How does a small protein grip a surface where opposite charges sit side by side and much of the greasy area lies on a loop? That was the problem at this site on 4-hydroxybenzoyl-CoA thioesterase. A helix presented an arginine between two acidic residues, a nearby strand offered backbone groups for hydrogen bonding, and the C-terminal tail supplied methionine and proline.

Target sequence: MPFETSQPLRFGDCDLTGIAYHPAYFSMLVEVNRAMFASFGVSWEEMMLERNLGMPVLKMDIGFEKPARFGDVLDFSMHVRRIGNSSLDLETFARVKGEVIWSVRQRIVLTSTEDHRSRPWPDDVRAGLETYMDPPA

The starting binder, a nanobody (VHH): EVKLVESGGGLVQPGGSLRLSCAASGFTGTLVQMGWYRQTPGKQRDLVADILASGITRYGDSVKGRFTISRDNTKNTVYLQMNSLKPEDTAVYYCARFYREDYETEFYWGQGTQVTVSS

A model of the two together, with the target as the first chain:
Amino acid sequence: MPFETSQPLRFGDCDLTGIAYHPAYFSMLVEVNRAMFASFGVSWEEMMLERNLGMPVLKMDIGFEKPARFGDVLDFSMHVRRIGNSSLDLETFARVKGEVIWSVRQRIVLTSTEDHRSRPWPDDVRAGLETYMDPPA
Amino acid sequence: EVKLVESGGGLVQPGGSLRLSCAASGFTGTLVQMGWYRQTPGKQRDLVADILASGITRYGDSVKGRFTISRDNTKNTVYLQMNSLKPEDTAVYYCARFYREDYETEFYWGQGTQVTVSS
């Protein structure tokens, strides 16, 4: 089962013709990622400040299928495709009225903010991520 | 060798019922979840229902109240009871099991079974 959330496309996210420019999708994606972790009780502030753990993105593969327009509501579905020892593979779709308009695959590596080396997922975080495991078709 | 064997698909009239079964053997890792997915031609595969390792059951919105997922641990089998079937339930249904071996989670799929709801 994927994590799901919705975000309206804001006026400031669009060019003069009312079309979302590319950086807007990345800004929204950051909020979708943070919201997924929050949904199983994991705060990014706690991870970074209390646990000294960061989640840098190693790799992105992006599909721009159709433009989003001012006034659109983007329905995001974030799928946990794979959980490794310290890695996380996510696939996220943005839909407008049920039609996929944008997609991304991300690889994230859990990393110490102190020595920048990878770290295994804590048991509580891994359990939360497992609730959203949804393998590709 | 791990194996998933599905059965119980077929043709049924609207309002009818079917029960899908998926028997598993050969798994040695830690169970993460098991469940049922469906796919129609030209569309992505959708979650129908799953059971987490904790025993919590979850359902897709379009099947809530009509479908019931259950398991029989003695037969290592998961079931999908499908009631009040509608034409939009027509799809290939796949059982899935997710296991963690060491630190990696592996996805295992059945062969799929066709469910057709038509009058």

All structures and outcomes here are computed predictions, untested by experiment. Residues are numbered sequentially along each chain, not by an antibody scheme.

In the starting model, the nanobody used all three binding loops (CDRs). In CDR1, Val32 touched target Glu130, and Gln33 hydrogen-bonded to the backbone of target Met133. In CDR2, Arg58 bonded to the backbone of target Thr131. In CDR3, Arg100 and Glu104 formed salt bridges with target Glu130 and Arg82, respectively, while Phe98 and Phe107 covered target Met133 and Pro135. The framework also met the target's tail, including a hydrogen bond from Tyr37 to target Asp134.

Carrying p.Tyr59Arg and p.Arg100Asp, the first mutant was predicted to bind far more weakly than the starting design. No reliable complex emerged, leaving only the old contacts as clues. Tyr59 in CDR2 had merely grazed target Met1, but Arg100 had paired with target Glu130. Aspartate would face that acid with another negative charge, a plausible cost, although the two replacements were not separated.

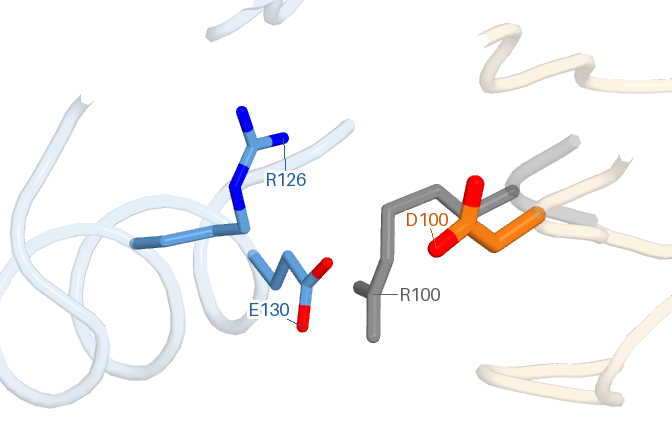
The p.Arg100Asp replacement, laid onto the earlier pose near target Arg126 and Glu130, with the old side chain gray, the new one orange and target residues blue. The close-ups each come from a single predicted structure, whose polar contacts are dashed; only those that persist from model to model count as bonds in the text.

Next came p.Gln33Met, p.Arg58Ser and p.Tyr103Glu. The predicted verdict was a severely impaired binder, with no dependable placement on the target. Methionine lacks the amide with which Gln33 had bonded to the target backbone, and serine was probably too short to replace Arg58 against target Met1 and Thr131. In CDR3, glutamate also removed the ring of Tyr103, a residue that had rested on target Asn85.

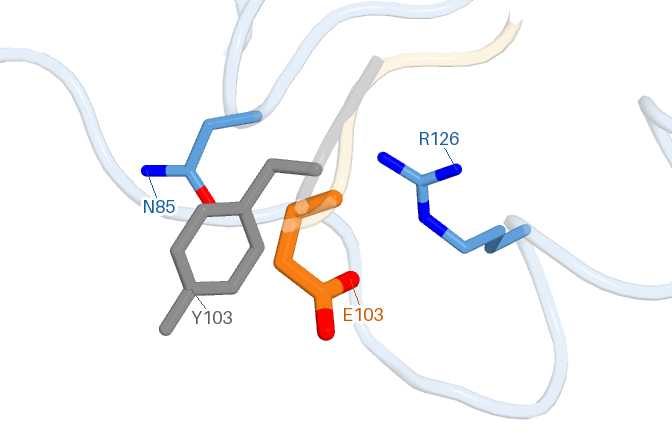
The p.Tyr103Glu replacement beside target Asn85 and Arg126.

Predicted binding strength for the mutant with p.Arg58Tyr and p.Phe107Met was far lower than for the starting design, and its position was uncertain. A rigid tyrosine may have been unable to reproduce arginine's bond to target Thr131, while flexible methionine would offer target Met133 and Pro135 less of a flat face than phenylalanine had.

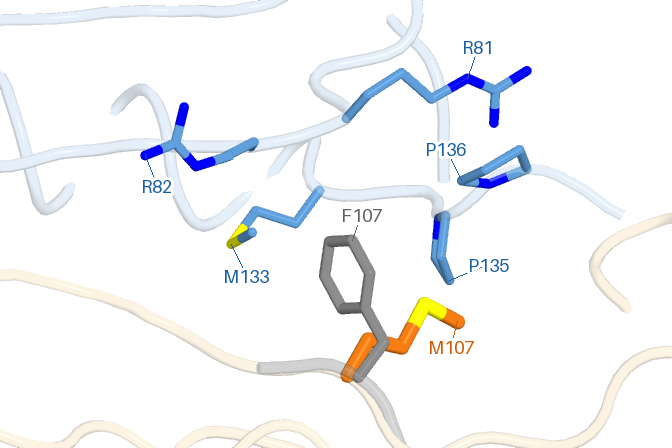
The p.Phe107Met replacement, laid onto the earlier pose near target Met133, Pro135 and Pro136.

With p.Gln33Arg, p.Ser54Asn and p.Glu106Lys, the nanobody was expected to bind more strongly than the starting design. Arg33 kept the hydrogen bond to the backbone of target Met133 and added one to that of Glu130. Arginine's length and multiple donors suit it to spanning backbone carbonyls near the end of a helix. Binder positions 54 (CDR2) and 106 (CDR3) made no lasting target contact before or after. Elsewhere, Arg100 settled against target Glu130, Glu104 met target Gly84, and the backbone of Tyr103 bonded to target Arg126. Arg33 offered the most visible explanation but was not tested alone. All three replacements were carried forward in the best design so far.

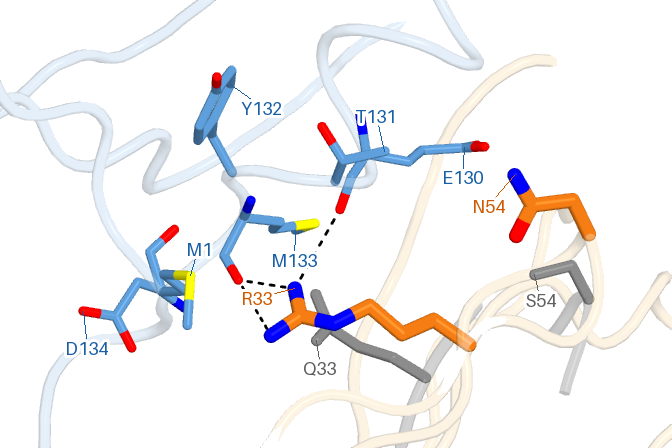
The p.Gln33Arg and p.Ser54Asn replacements, with target Met1 and Glu130 through Asp134.

For p.Arg58Gly with p.Phe107Tyr, the computed verdict was a much poorer binder than the best design so far. The complex could not be modelled with confidence. Glycine left no side chain to reach target Thr131, and tyrosine added a polar hydroxyl to a ring that had lain against target Pro135. Either could have contributed.

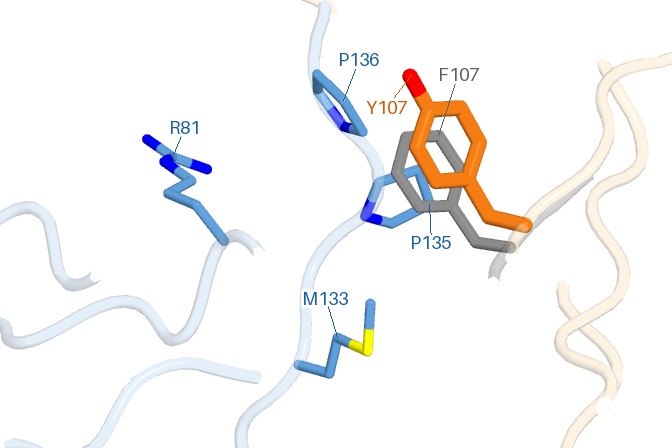
The p.Phe107Tyr replacement near target Met133, Pro135 and Pro136.

Modelled binding for p.Arg33Leu, p.Arg100Ser and p.Phe107Tyr together fell far below that of the best design so far, with no trustworthy arrangement to inspect. Leucine's side chain cannot donate the hydrogen bonds Arg33 had made, and serine cannot form a salt bridge with target Glu130. Those likely losses obscured any effect of the hydroxyl at binder position 107.

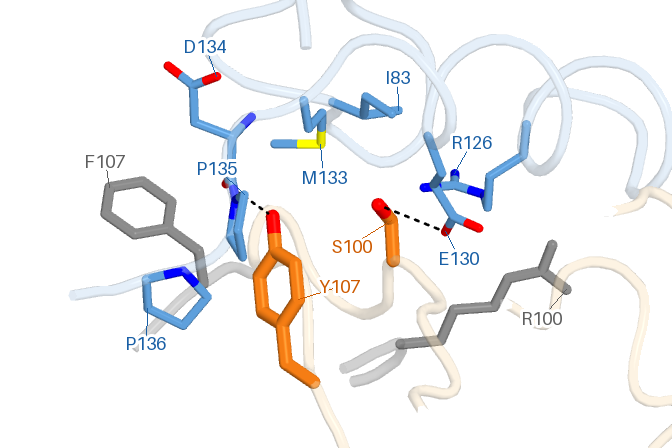
The p.Arg100Ser and p.Phe107Tyr replacements, with target Arg126, Glu130, Met133 and Pro135.

Carrying p.Tyr103Pro and p.Glu104Tyr, the nanobody was predicted to be a weaker binder than the best design so far. Pro103 still touched target Asn85 and bonded to target Arg126, but lost tyrosine's backbone-to-backbone bond with Asn85, consistent with proline having no amide hydrogen. Tyr104 stayed against target Gly84 and gained a backbone bond to Arg126, while giving up the salt bridge to target Arg82. Binder Arg100 also fitted less closely against target Glu130. A new salt bridge from binder Asp102 to target Arg126 apparently did not repay these losses.

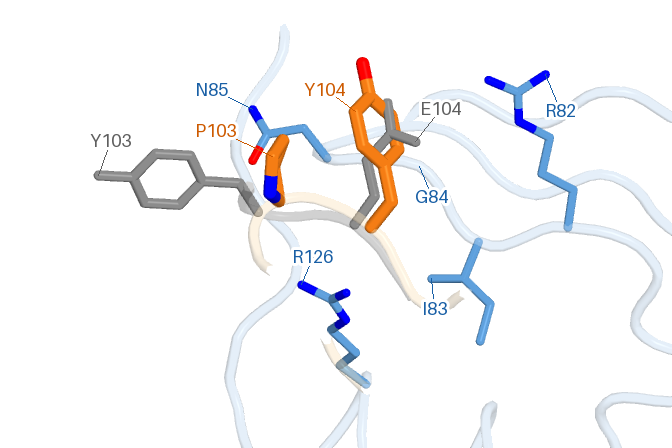
The p.Glu104Tyr and p.Tyr103Pro replacements beside target Arg82, Gly84, Asn85 and Arg126.

Another CDR3 mutant combined p.Glu101Asp and p.Thr105Ile. Its predicted verdict was greatly impaired binding relative to the best design so far, with no settled placement. Glu101 had made no persistent contact. Thr105, however, had nestled among target Ile83, Glu130 and Met133, hydrogen-bonding to Arg126 and Glu130 and pairing backbones with Ile83. Isoleucine keeps threonine's branched shape but is larger and has no hydroxyl, probably a poor match for this partly polar niche.

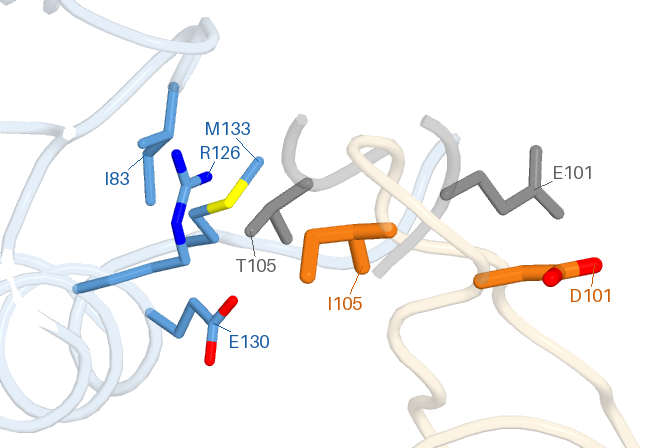
The p.Thr105Ile and p.Glu101Asp replacements, with target Ile83, Arg126, Glu130 and Met133.

Computed binding strength with p.Arg33Asn, p.Phe98Tyr and p.Tyr103His was far lower than for the best design so far, and the nanobody sat differently. Asn33 bonded to target Glu130 but no longer to Met133. Tyr98 only brushed target Glu130, whereas phenylalanine had covered Met133 and Pro135, and His103 lost tyrosine's hold on target Asn85 and Arg126. Because the whole binder moved, these losses could have been either causes or consequences of the shift.

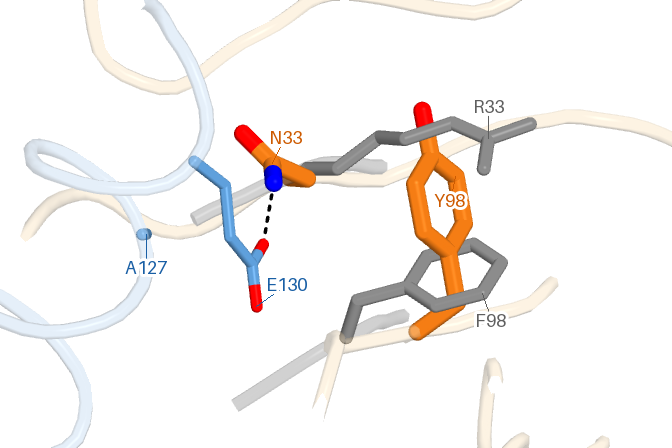
The p.Arg33Asn and p.Phe98Tyr replacements near target Ala127 and Glu130, with the old binder laid onto the new pose.

Bearing p.Asn54Ser and p.Ile56Arg in CDR2 and p.Tyr99Glu in CDR3, the nanobody was expected to bind much more weakly than the best design so far. None of these positions held steady contact with the target in either design. Binder Tyr37 lost its bond to target Asp134, but the contacts did not explain so large a drop.

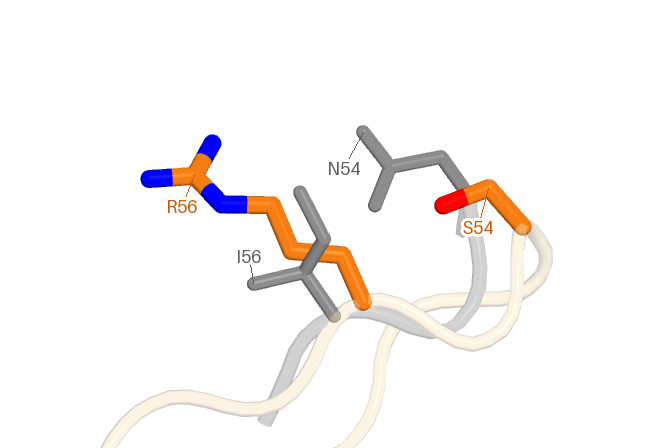
The p.Asn54Ser and p.Ile56Arg replacements, with no target residue close enough to be drawn.

For p.Arg58Gly, p.Arg100Phe and p.Thr105Asn, the modelled verdict was a binder far behind the best design so far. No convincing complex was found. The first two replacements removed the arginines that had bonded to target Thr131 and Glu130. Asparagine kept binder position 105 polar, but its different shape may not have fitted threonine's hydrogen-bond network.

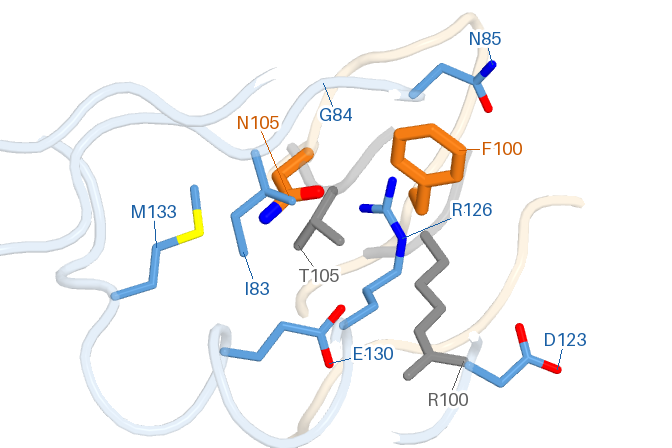
The p.Thr105Asn and p.Arg100Phe replacements, with target Ile83, Asp123, Arg126, Glu130 and Met133.

Predicted binding with p.Tyr103Trp and p.Thr105Met was much weaker than for the best design so far. Trp103 touched target Gly84 and Asn85 and kept the bond to Arg126, while Met105 still lay against target Glu130 and Met133. Yet the backbone pairings with target Ile83 and Asn85 disappeared, along with threonine's other hydrogen bonds. Contacts on the tail shifted too, with binder Phe98 leaving target Met133. The added bulk may have prised CDR3 away from the target strand.

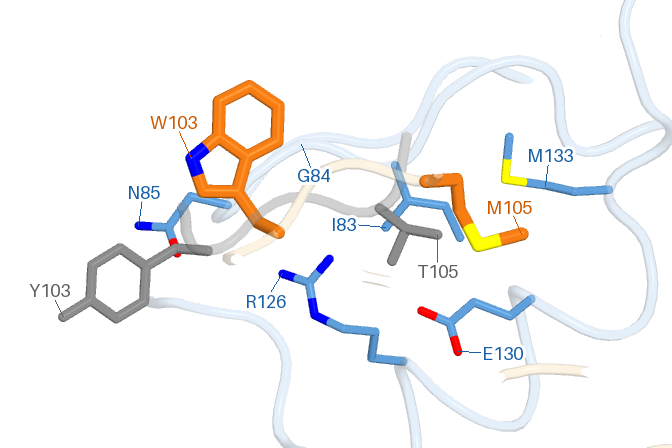
The p.Thr105Met and p.Tyr103Trp replacements, with target Ile83, Gly84, Asn85, Glu130 and Met133.

Carrying p.Arg33Gly, p.Asn54Ser and p.Lys106Glu, the nanobody was predicted to bind far less well than the best design so far, and could not be placed reliably. Two replacements restored starting residues at positions without steady contacts. Glycine removed the side chain that had bridged the backbones of target Glu130 and Met133, the most direct explanation, though the reversions may also have mattered.

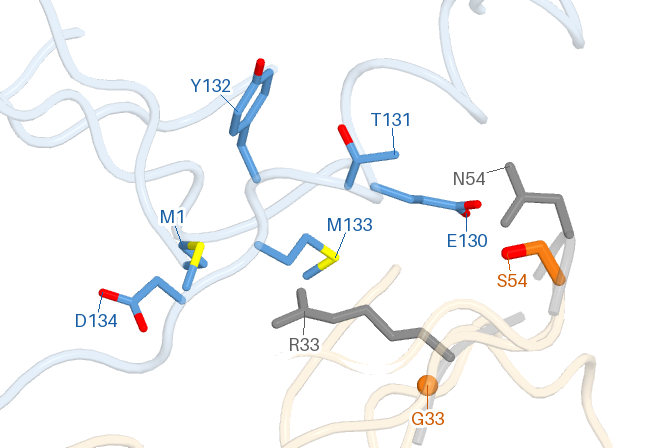
The p.Arg33Gly and p.Asn54Ser replacements, with target Met1 and Glu130 through Asp134.

Then came p.Val32Tyr, p.Leu52Arg and p.Arg100Lys. The computed verdict was severe impairment against the best design so far, with the geometry left unresolved. Val32 had touched target Glu130, and Leu52 in CDR2 had touched target Thr131, so tyrosine may have crowded the helix while arginine put charge into a nonpolar side chain's place. Lysine preserved the charge of Arg100 but not its broad, forked hydrogen-bonding group.

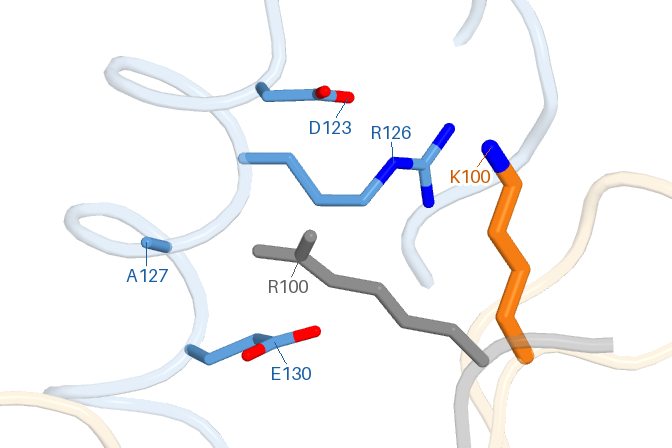
The p.Arg100Lys replacement beside target Asp123, Arg126, Ala127 and Glu130.

Expected binding strength with p.Leu31Phe and p.Leu52Phe was far higher than for the best design so far. Phe52 rested on target Thr131 as leucine had, perhaps covering it better with a broad ring. Position 31 in CDR1 had no stable target contact with either side chain, so any contribution was probably indirect. Binder Arg100 gained a salt bridge to target Asp123, keeping the one to Glu130 despite a looser fit there, and Phe107 regained contact with target Met133. Binder Tyr37 lost its bond to target Asp134, and Arg58 its contact with target Met1. Both phenylalanines were carried forward, their separate contributions unknown.

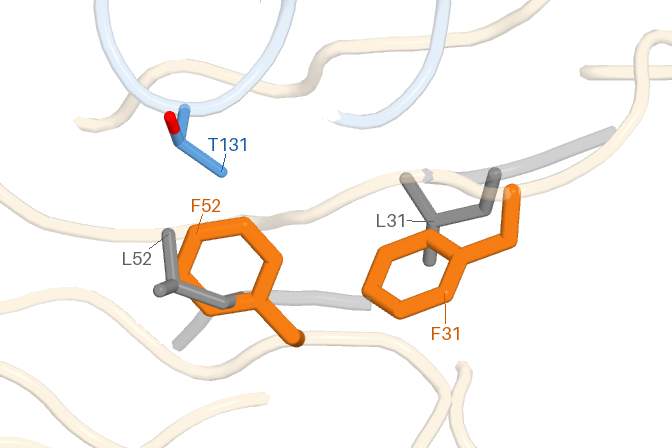
The p.Leu52Phe and p.Leu31Phe replacements, with target Thr131.

With p.Val32Gly and p.Arg100Tyr, the nanobody was predicted to be a far weaker binder than this new best design so far, and no credible complex emerged. Glycine removed valine's contact with target Glu130 and may have loosened CDR1. Neutral tyrosine could not replace arginine's salt bridges to target Asp123 and Glu130.

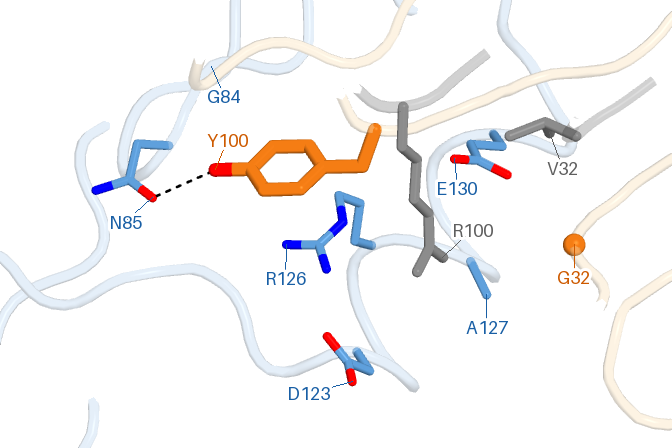
The p.Arg100Tyr and p.Val32Gly replacements, with target Asp123, Arg126, Ala127 and Glu130.

For p.Arg58Asp with p.Arg100Leu, the predicted verdict was heavily impaired binding compared with the best design so far. Asp58 lost the bond to target Thr131, although binder Arg33 picked up that backbone. Leu100 still leaned on target Arg126 and removed the meeting of like charges, but forfeited both salt bridges. Binder Leu47 and Phe107 also let go of target Met1 and Met133, respectively. Relieving the repulsion was apparently worth less than everything lost with it.

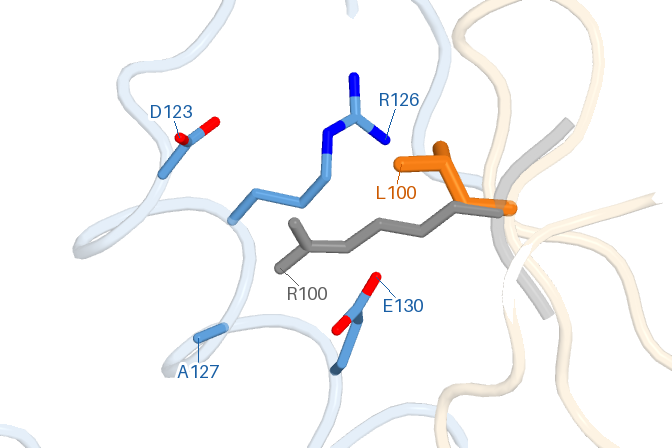
The p.Arg100Leu replacement beside target Asp123, Arg126, Ala127 and Glu130.

The best design overall carried p.Leu31Phe, p.Gln33Arg, p.Leu52Phe, p.Ser54Asn and p.Glu106Lys. It had a confidently modelled interface and was predicted to bind far better than the starting nanobody.

Its sequence: EVKLVESGGGLVQPGGSLRLSCAASGFTGTFVRMGWYRQTPGKQRDLVADIFANGITRYGDSVKGRFTISRDNTKNTVYLQMNSLKPEDTAVYYCARFYREDYETKFYWGQGTQVTVSS

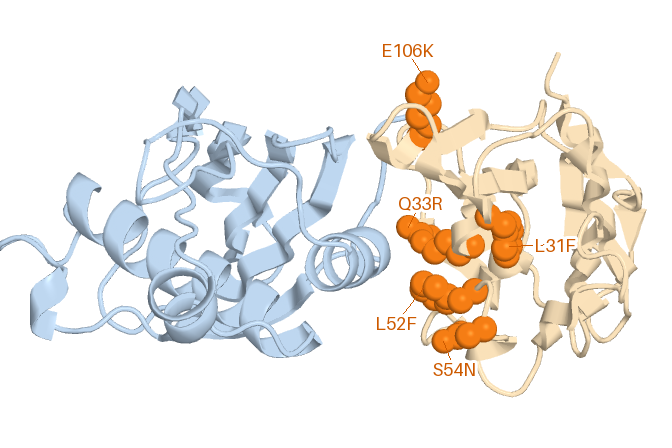
The whole final complex, with the target pale blue, the binder pale orange and side chains that differ from the start as orange spheres.

The predictions favored a binder with long hydrogen-bond donors along the target's helix and tail: Arg33 for the backbones of target Glu130 and Met133, Arg58 for that of target Thr131, and Arg100 for the acids of target Asp123 and Glu130. Along the strand, they favored a small, hydroxyl-bearing Thr105, an acidic Glu104 facing target Arg82, and a Tyr103 whose backbone could pair with target Asn85. Nonpolar contact came from binder Val32 and Phe52 on the helix, and from aromatic Phe98, Phe107 and framework Trp109 around target Pro135.

Mutants that removed those arginines, enlarged residue 105 or disturbed the CDR3 backbone pairing were all disfavored. Since replacements always came in groups, these preferences remain inferences. Positions without steady contacts were not safe to change freely either, so the predictions favored keeping binder Phe31, Asn54 and Lys106 alongside the contact residues they arrived with.